The binder covered a surface of the CarD-like/TRCF RNAP-interacting domain-containing protein from Anaerolineae formed by β-strands and their adjoining loops, where lysines lie alongside aliphatic and aromatic side chains. All structures and binding outcomes described here were computed, and none was measured in an experiment.

Target sequence: MADETLQKGDWIVHKQHGVGQIKEIEKKTIGGKIQDYFRVKVSGGVYWLPTSKIPDYVRSVSSRYKFRKTFKLIRKTPEALPRDYKERDKLIAVRLADATLEAKGELIRDLFARRHDDQLNMSALNEKQLAELRKQFVREMVVVLGIEVQEAEKRLEKALQASLLKARDE

Starting binder, 85 residues: MVSELIQLTKKQVKKLVKKLKKKKKYKKVAKQVKKALKKGKKIYIEKKDDGRVRVTIQETDDSPIGAIGVLPPSSIPSEIVDFLQ

The predicted pose of the binder on its target:
């Protein structure tokens, strides 16, 4: 658990549900047992998070400093992903398990580089992974930095293009 | 503001999926419910203040609860709707 105490209004990131905001604390009864839940609003709906037990795949949104650090990592030379699709899918799954902004940024960078390499094919799965990772990275940036979606997308794209230029110069 | 979640049995979930598949606009929800059942997730219903029925899922007793959809009572098998009375 990265944060001390979550409360109404807090922005959080769930591994599967993505970026969301705590809107209310609600009581729910299941099998006669009553518990408090945070109601969390995400772009695609709602989910409820037990107030007494916050899973390790839920974190607060990153700091402005962490975004600055992550953009430095994104601008670095991309790392090649394995050519074998089974090895690649396993590696991506391991990297996706790391919930940090930095891990997300680095995986975006490396998938983006693969997509732009004429000698490699991007699988439908890898295309979907890249698109979803970019979407969530941008949404978190909008929340944290208070900028418009188009500006956030532009900043990410610029960093990714800078990374590609470094790879070309090597 | 206490909301009661009623867990559906496997038999009830199968009836729900069958009825939802009959309507084009609920085929996506039916697919999600069927997938959740195959994965062994707990499937709940709850009555909303406006009379509609929310379908939710939960992996374990202490995990987050995810919303799948909100449905009119007419799209739910009658014996399941009676549970919410």
């Amino acid at each position: 658990m990265a944060d001390e105490t979550l409360q109404k209004g807090d922005w959080i990131v769930h591994k599967q549900h993505g970026v969301g905001q705590i809107k209310e604390i609600e009581k729910k009864t299941i099998g006669g047992k009553i518990q408090d839940y945070f109601r969390v609003k995400v772009s695609g709906g709602v989910y409820w998070l037990p107030t007494s037990k916050i899973p390790d795949y839920v974190r607060s949104v990153s700091s402005r400093y962490k975004f600055r650090k992550t953009f430095k990592l994104i601008r670095k030379t991309p790392e090649a992903l394995p050519r074998d699709y089974k090895e690649r899918d396993k590696l991506i799954a391991v990297r996706l398990a790391d919930a940090t902004l930095e891990a997300k940024g680095e995986l975006i960078r490396d998938l983006f580089a693969r997509r732009h390499d004429d000698q490699l094919n991007m699988s439908a799965l890898n295309e979907k992974q890249l698109a979803e990772l970019r979407k969530q990275f941008v949404r978190e940036m909008v929340v944290v930095l208070g900028i418009e979606v188009q500006e956030a997308e532009k900043r990410l794209e610029k960093a990714l293009q800078a990374s590609l230029l470094k790879a070309r110069d090597e | 503001m206490v909301s009661e979640l009623i867990q559906l049995t496997k038999k009830q979930v199968k009836k729900l999926v069958k009825k939802l598949k009959k309507k084009k606009k609920y085929k996506k929800v039916a697919k999600q419910v069927k997938k959740a059942l195959k994965k062994g997730k707990k499937i709940y219903i709850e009555k909303k203040d406006d009379g509609r029925v929310r379908v939710t899922i939960q992996e374990t007793d202490d995990s987050p609860i995810g919303a799948i959809g909100v449905l009119p009572p007419s799209s739910i098998p009658s014996e399941i709707v009676d549970f919410l009375q």

The binder paired its backbone with the target in two places. In its first strand, S3 and L5 hydrogen-bonded to the target's K27 and T29; in its fourth, I65 and A67 bonded to the target's W48 and V46. Each variant carried substitutions in the binder and was compared with its parent, the best design up to that point.

The variant I43V/D62V/S78D was predicted to bind much more weakly than the starting design, and no reliable complex emerged. The binder's loop residue D62 had formed a salt bridge with target K53, which valine cannot make. I43 and S78 had no stable contact with the target, but effects on the binder's fold could not be excluded.

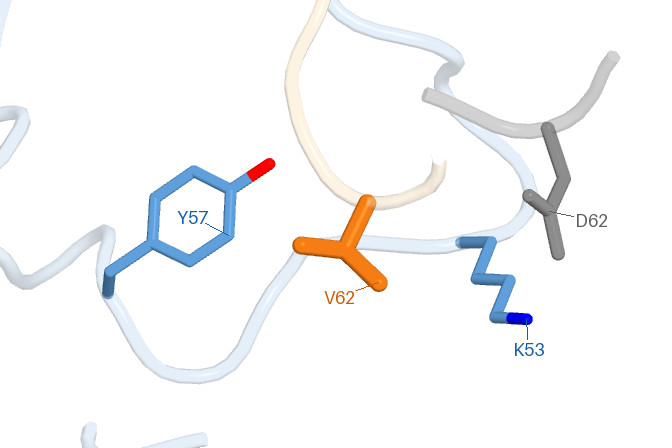
D62V, overlaid on the parent's pose near target K53 and Y57, with the old side chain gray, the new one orange and target residues blue. Each close-up shows one of several predicted models, with close polar atoms joined by dashes; a bond that most other predictions lack is treated as absent in the text.

With S3N/I65Y/A67V, predicted binding was again far weaker, and the binder's placement was uncertain. All three positions had paired with the target backbone. I65 had also rested against target Y37 and W48, and A67 against V46 and W48, so the larger replacements may have crowded the paired strands.

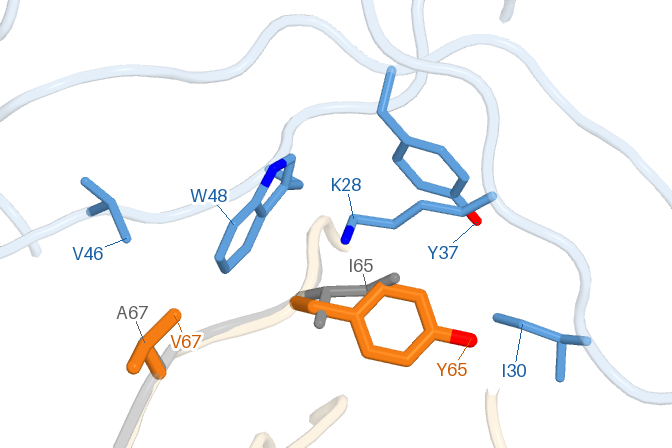
I65Y and A67V on the parent's pose, with target K28, I30, Y37, V46 and W48.

M1E/P64L greatly weakened predicted binding and left no dependable pose. The binder's M1 had only grazed target K27, whereas P64, in the loop leading into the fourth strand, had lain against target L49 and P55. Leucine kept that position nonpolar, but hydrophobic character alone apparently did not suffice.

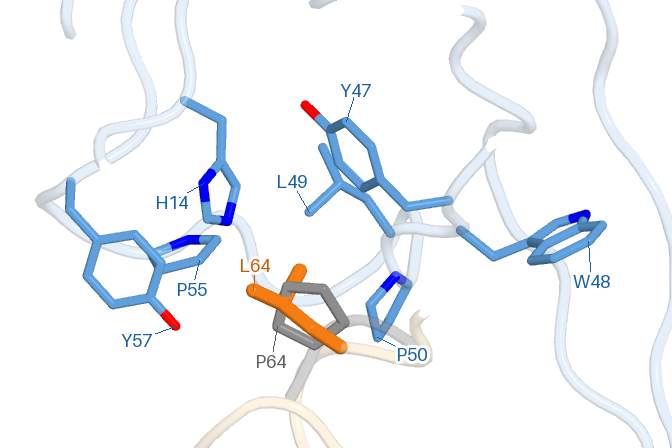
P64L among target H14, Y47, W48, L49, P50, P55 and Y57.

L5F/Q58L was also predicted to bind far more weakly, without a trustworthy complex. The binder's L5 had fitted against target K28 and I30 while its backbone bonded to T29, and a rigid aromatic ring might have disturbed that arrangement. Q58, in the third strand, had made only marginal contact with target I30 and Y37.

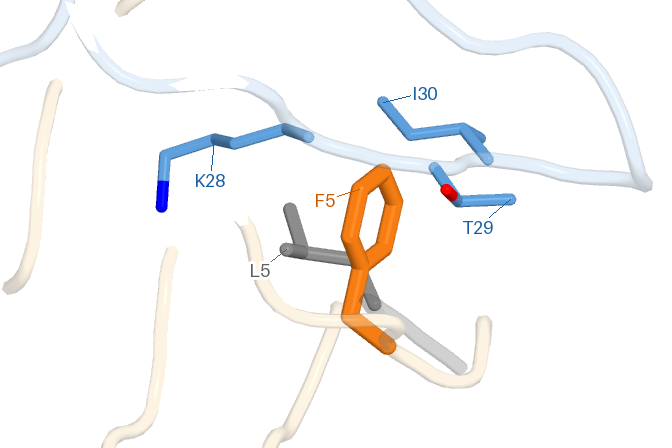
L5F on the parent's pose beside target K28, T29 and I30.

For E4W/S63G/A67K, predicted binding fell sharply and the docking was unresolved. The binder's E4 and S63 had merely brushed target T29 and P50, respectively. A long, charged lysine replacing A67 against target V46 and W48 was a plausible cause, though the accompanying substitutions prevented a firm assignment.

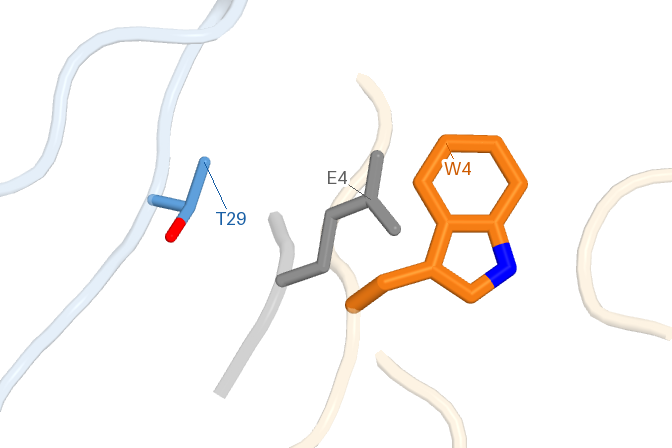
E4W overlaid on the parent's pose next to target T29.

S3T/I65L gave much weaker predicted binding and no credible pose. Both substitutions were conservative, and both fell at positions that hydrogen-bonded to the target through the backbone. Leucine differs in branching from the isoleucine that had met target Y37 and W48, but the contacts did not explain so large a loss.

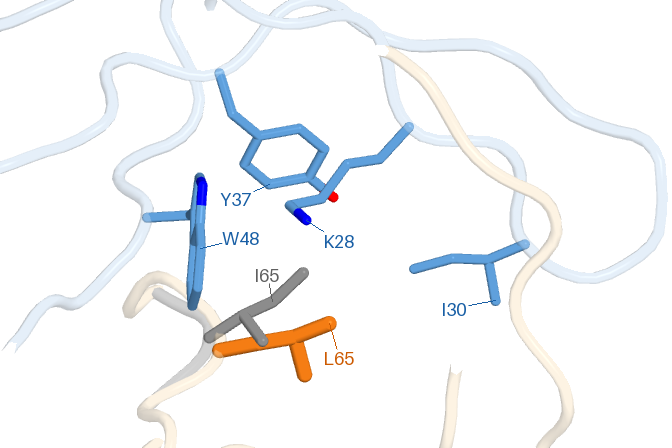
I65L on the parent's pose, with target K28, I30, Y37 and W48.

Q58P/A67G was predicted to bind far more weakly, and its position on the target could not be established. Proline removed a backbone hydrogen-bond donor from the binder's third strand, while glycine removed the methyl group that had touched target V46 and W48. Both residues tend to destabilize β-strands, so either could have contributed.

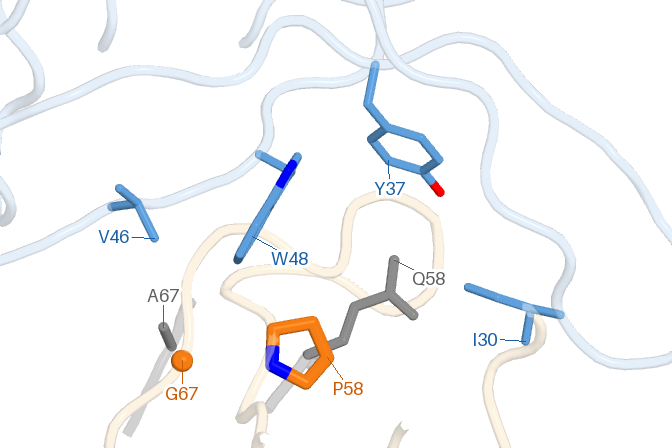
A67G and Q58P on the parent's pose near target I30, Y37, V46 and W48.

S3T/P64E was predicted to bind more tightly and became the parent. The binder's T3 preserved the backbone bonds to target K27 and T29. E64 gave up proline's contacts with target L49 and P55, but lay against H14 and hydrogen-bonded to H14 and Y57; the binder's D62 also gained a salt bridge to target K33. A carboxylate accepting bonds from histidine and tyrosine offered the likeliest explanation, although P64E was not tested alone.

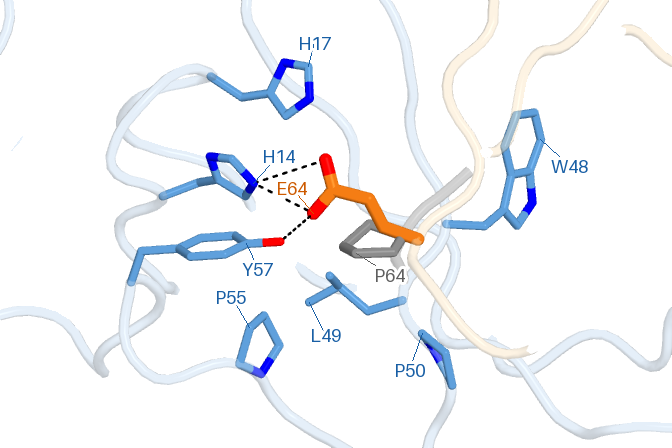
P64E with target H14, H17, W48, L49, P50, P55 and Y57.

On this new parent, E46R/A67P made predicted binding much weaker, with no well-defined complex. Arginine replaced the binder's salt bridge to target K28 with a potential repulsion between positive charges. Proline, taking the place of the alanine against target W48, probably suited the fourth strand poorly as well.

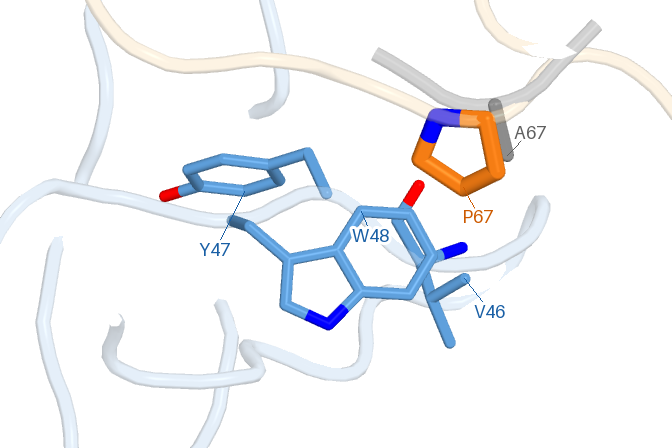
A67P on the parent's pose beside target V46, Y47 and W48.

Predicted binding was stronger with S63G/I65L/G66V, and all three substitutions were carried forward. The binder's L65 kept the contacts with target Y37 and W48 and also reached K28. V66 packed against target H17, where glycine had only skimmed Y47, while G63 remained peripheral. The binder's E64 gained a hydrogen bond to target H17, and D62 switched its salt bridge from target K33 back to K53.

Valine favors β-strands and may have steadied this segment while adding contact surface. S63G and I65L had each appeared in a much poorer variant, which illustrated how little a combined result says about any one substitution.

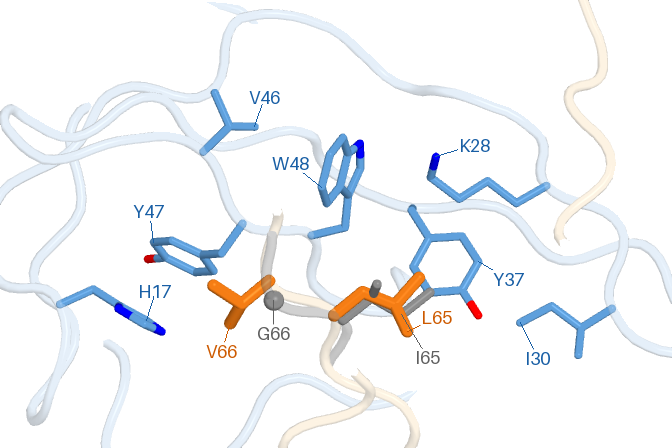
I65L and G66V with target H17, K28, I30, Y37, V46, Y47 and W48.

E46Q/E64G was predicted to bind more weakly. Neutral Q46 in the binder lost the salt bridge to target K28, and G64 lost both the hydrogen bonds to target H14, H17 and Y57 and the packing on H14, Y47 and L49. The binder's D62 also let go of target K53. New bonds from binder E59 and T60 to target H17 and Y57 apparently did not compensate.

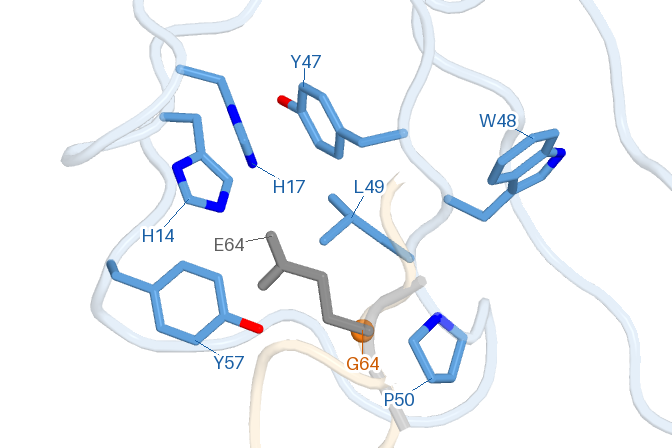
E64G near target H14, H17, Y47, W48, L49, P50 and Y57.

L5F/E64A produced a large drop in predicted binding and no reliable pose. Alanine could not supply the glutamate's hydrogen bonds to the target's histidines and Y57. Phenylalanine again replaced the leucine against target K28 and I30; its presence in two much poorer variants cast suspicion on it without isolating its effect.

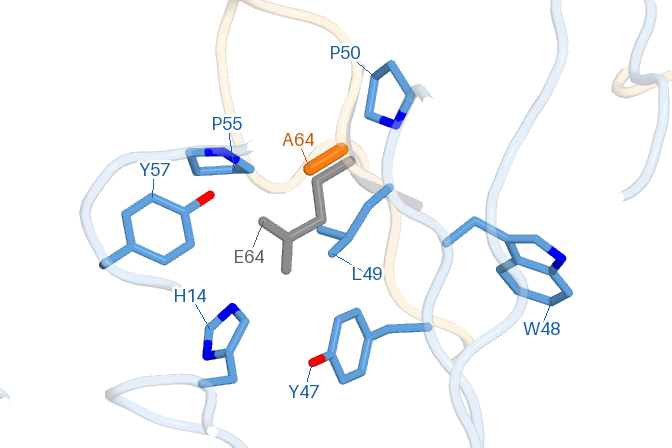
E64A among target H14, Y47, W48, L49, P50, P55 and Y57.

M1S/T56I was predicted to bind more tightly and became the next parent. The binder's S1, like the methionine before it, scarcely reached target K27. In the third strand, T56 had made no lasting contact, but I56 packed against target W48. Extra nonpolar surface on the indole ring probably accounted for the gain, even though binder L65 lost its contact with target K28.

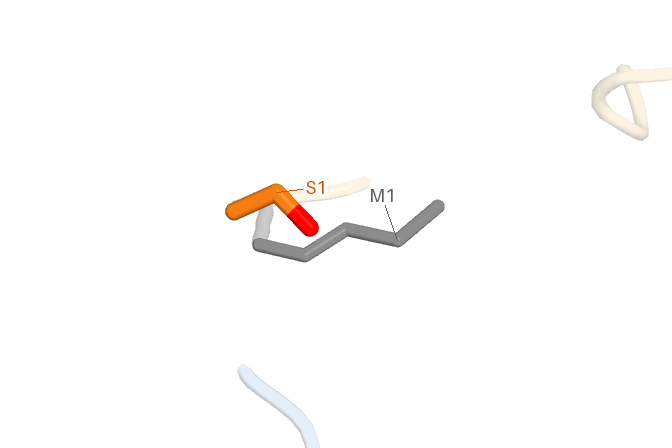
M1S, with no target residue close enough to be drawn.

With I56M/E64D, predicted binding was far weaker. The binder's M56 still met target W48. D64 kept the hydrogen bonds to target H14 and Y57 and the contact with L49, but lost the bond to H17 and the packing on H14 and Y47. Aspartate is one methylene shorter than glutamate, which suggested that reach mattered as well as charge, although methionine's flexibility may also have carried a cost.

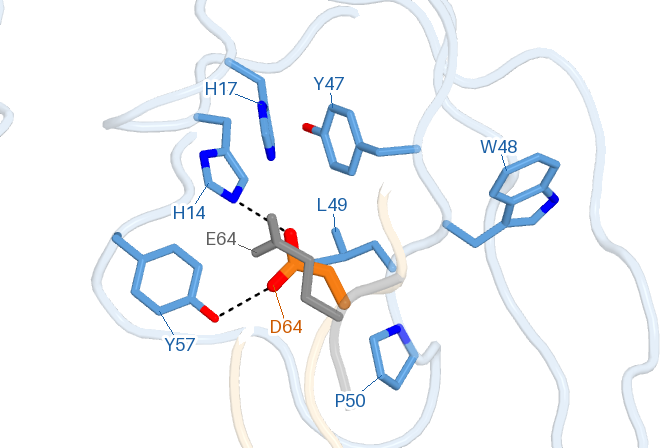
E64D with target H14, H17, Y47, W48, L49, P50 and Y57.

E4T/D62V weakened predicted binding. The binder's T4 made closer contact with target T29, and T3 gained a hydrogen bond to target K28. V62, however, lost the salt bridge and packing with target K53 and only brushed P50, P55 and Y57. Together with the earlier D62V variant, this pointed to a preference for an acid in this loop.

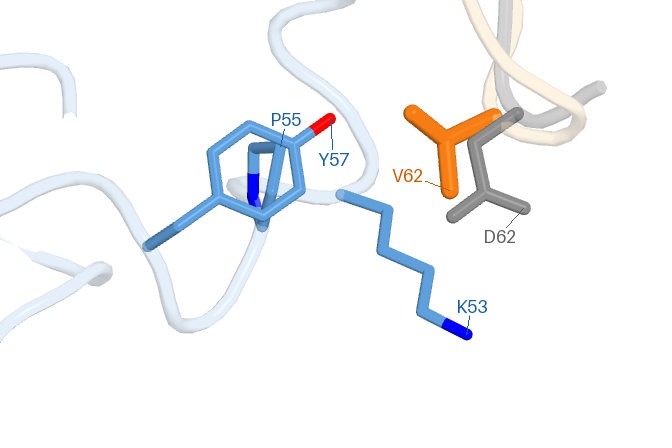
D62V near target K53, P55 and Y57.

Q32R/R54D/I80A was likewise predicted to bind more weakly. The binder's R54 had sat near the like charge of target K28, but it had also packed on W48, which the short aspartate hardly reached. That loss may have outweighed any electrostatic relief and the return of binder L65 to target K28. The helix positions 32 and 80 made no stable target contact, though I80A could have loosened the binder's own packing.

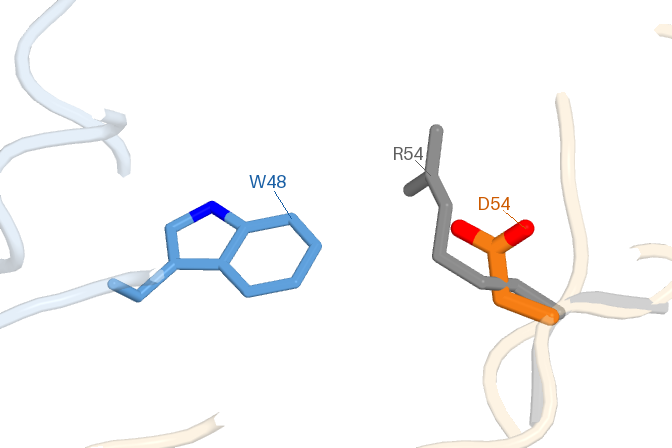
R54D beside target W48.

K28R/V33T left predicted binding essentially unchanged, and the parent was retained. Both positions lay in the binder's second helix and had no persistent contact with the target before or after substitution.

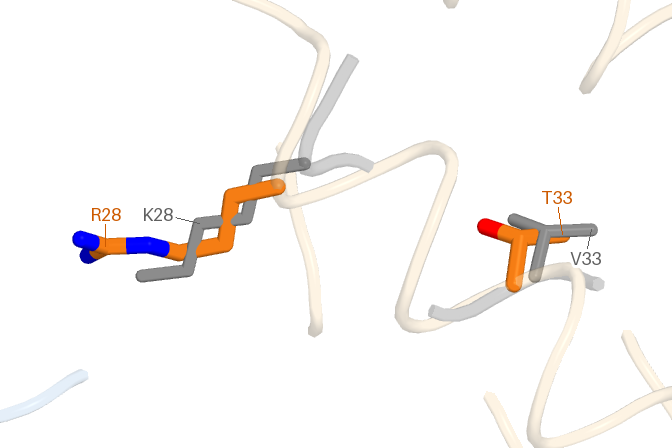
The binder's K28R and V33T, with no target residue close enough to be drawn.

For K24P/S75D, predicted binding was about the same as the parent's, and neither substitution was kept. These binder loop positions stayed off the interface, and apparently tolerated both a backbone constraint and a new negative charge.

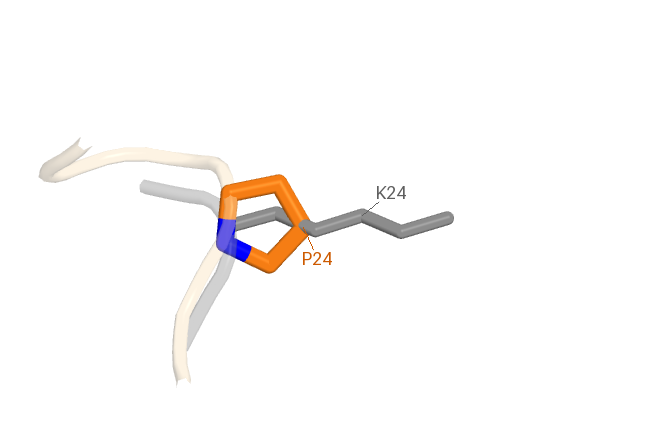
K24P, with no target residue near enough to be shown.

The best design overall was therefore the M1S/T56I variant, which differed from the start by M1S/S3T/T56I/S63G/P64E/I65L/G66V. It was predicted to bind much more tightly than the starting binder, and its interface was modelled with confidence.

Final sequence: SVTELIQLTKKQVKKLVKKLKKKKKYKKVAKQVKKALKKGKKIYIEKKDDGRVRVIIQETDDGELVAIGVLPPSSIPSEIVDFLQ

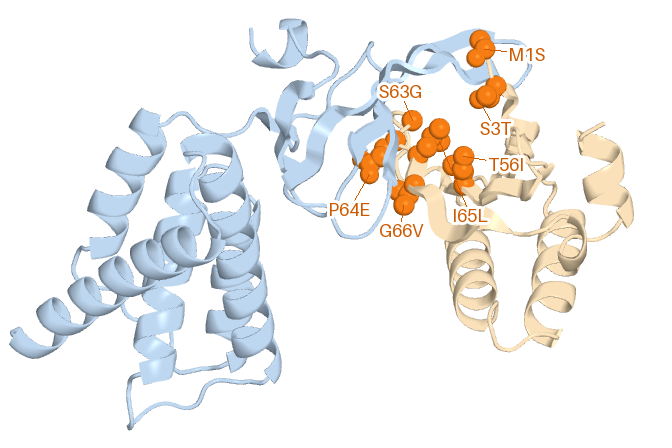
The final complex, with the target pale blue, the binder pale orange and side chains that differ from the start as orange spheres.

Against this target, the predictions favored backbone pairing at two sites: binder T3 and L5 with target K27 and T29, and binder L65 and A67 with target W48 and V46. Around these strands they favored close nonpolar packing, with binder L5 and Y44 on target I30, V66 on H17, and I56, L65, A67 and the long side chain of R54 on W48. They also favored acids at binder positions 46 and 62, opposite target K28 and K53, and a glutamate at 64 long enough to hydrogen-bond to target H14, H17 and Y57.

The predictions argued against removing those acids, shortening E64 or R54, placing aromatic rings at binder positions 5 or 65, and replacing A67 with a larger residue, glycine or proline. Because substitutions were always made in combination, each of these preferences remained an inference.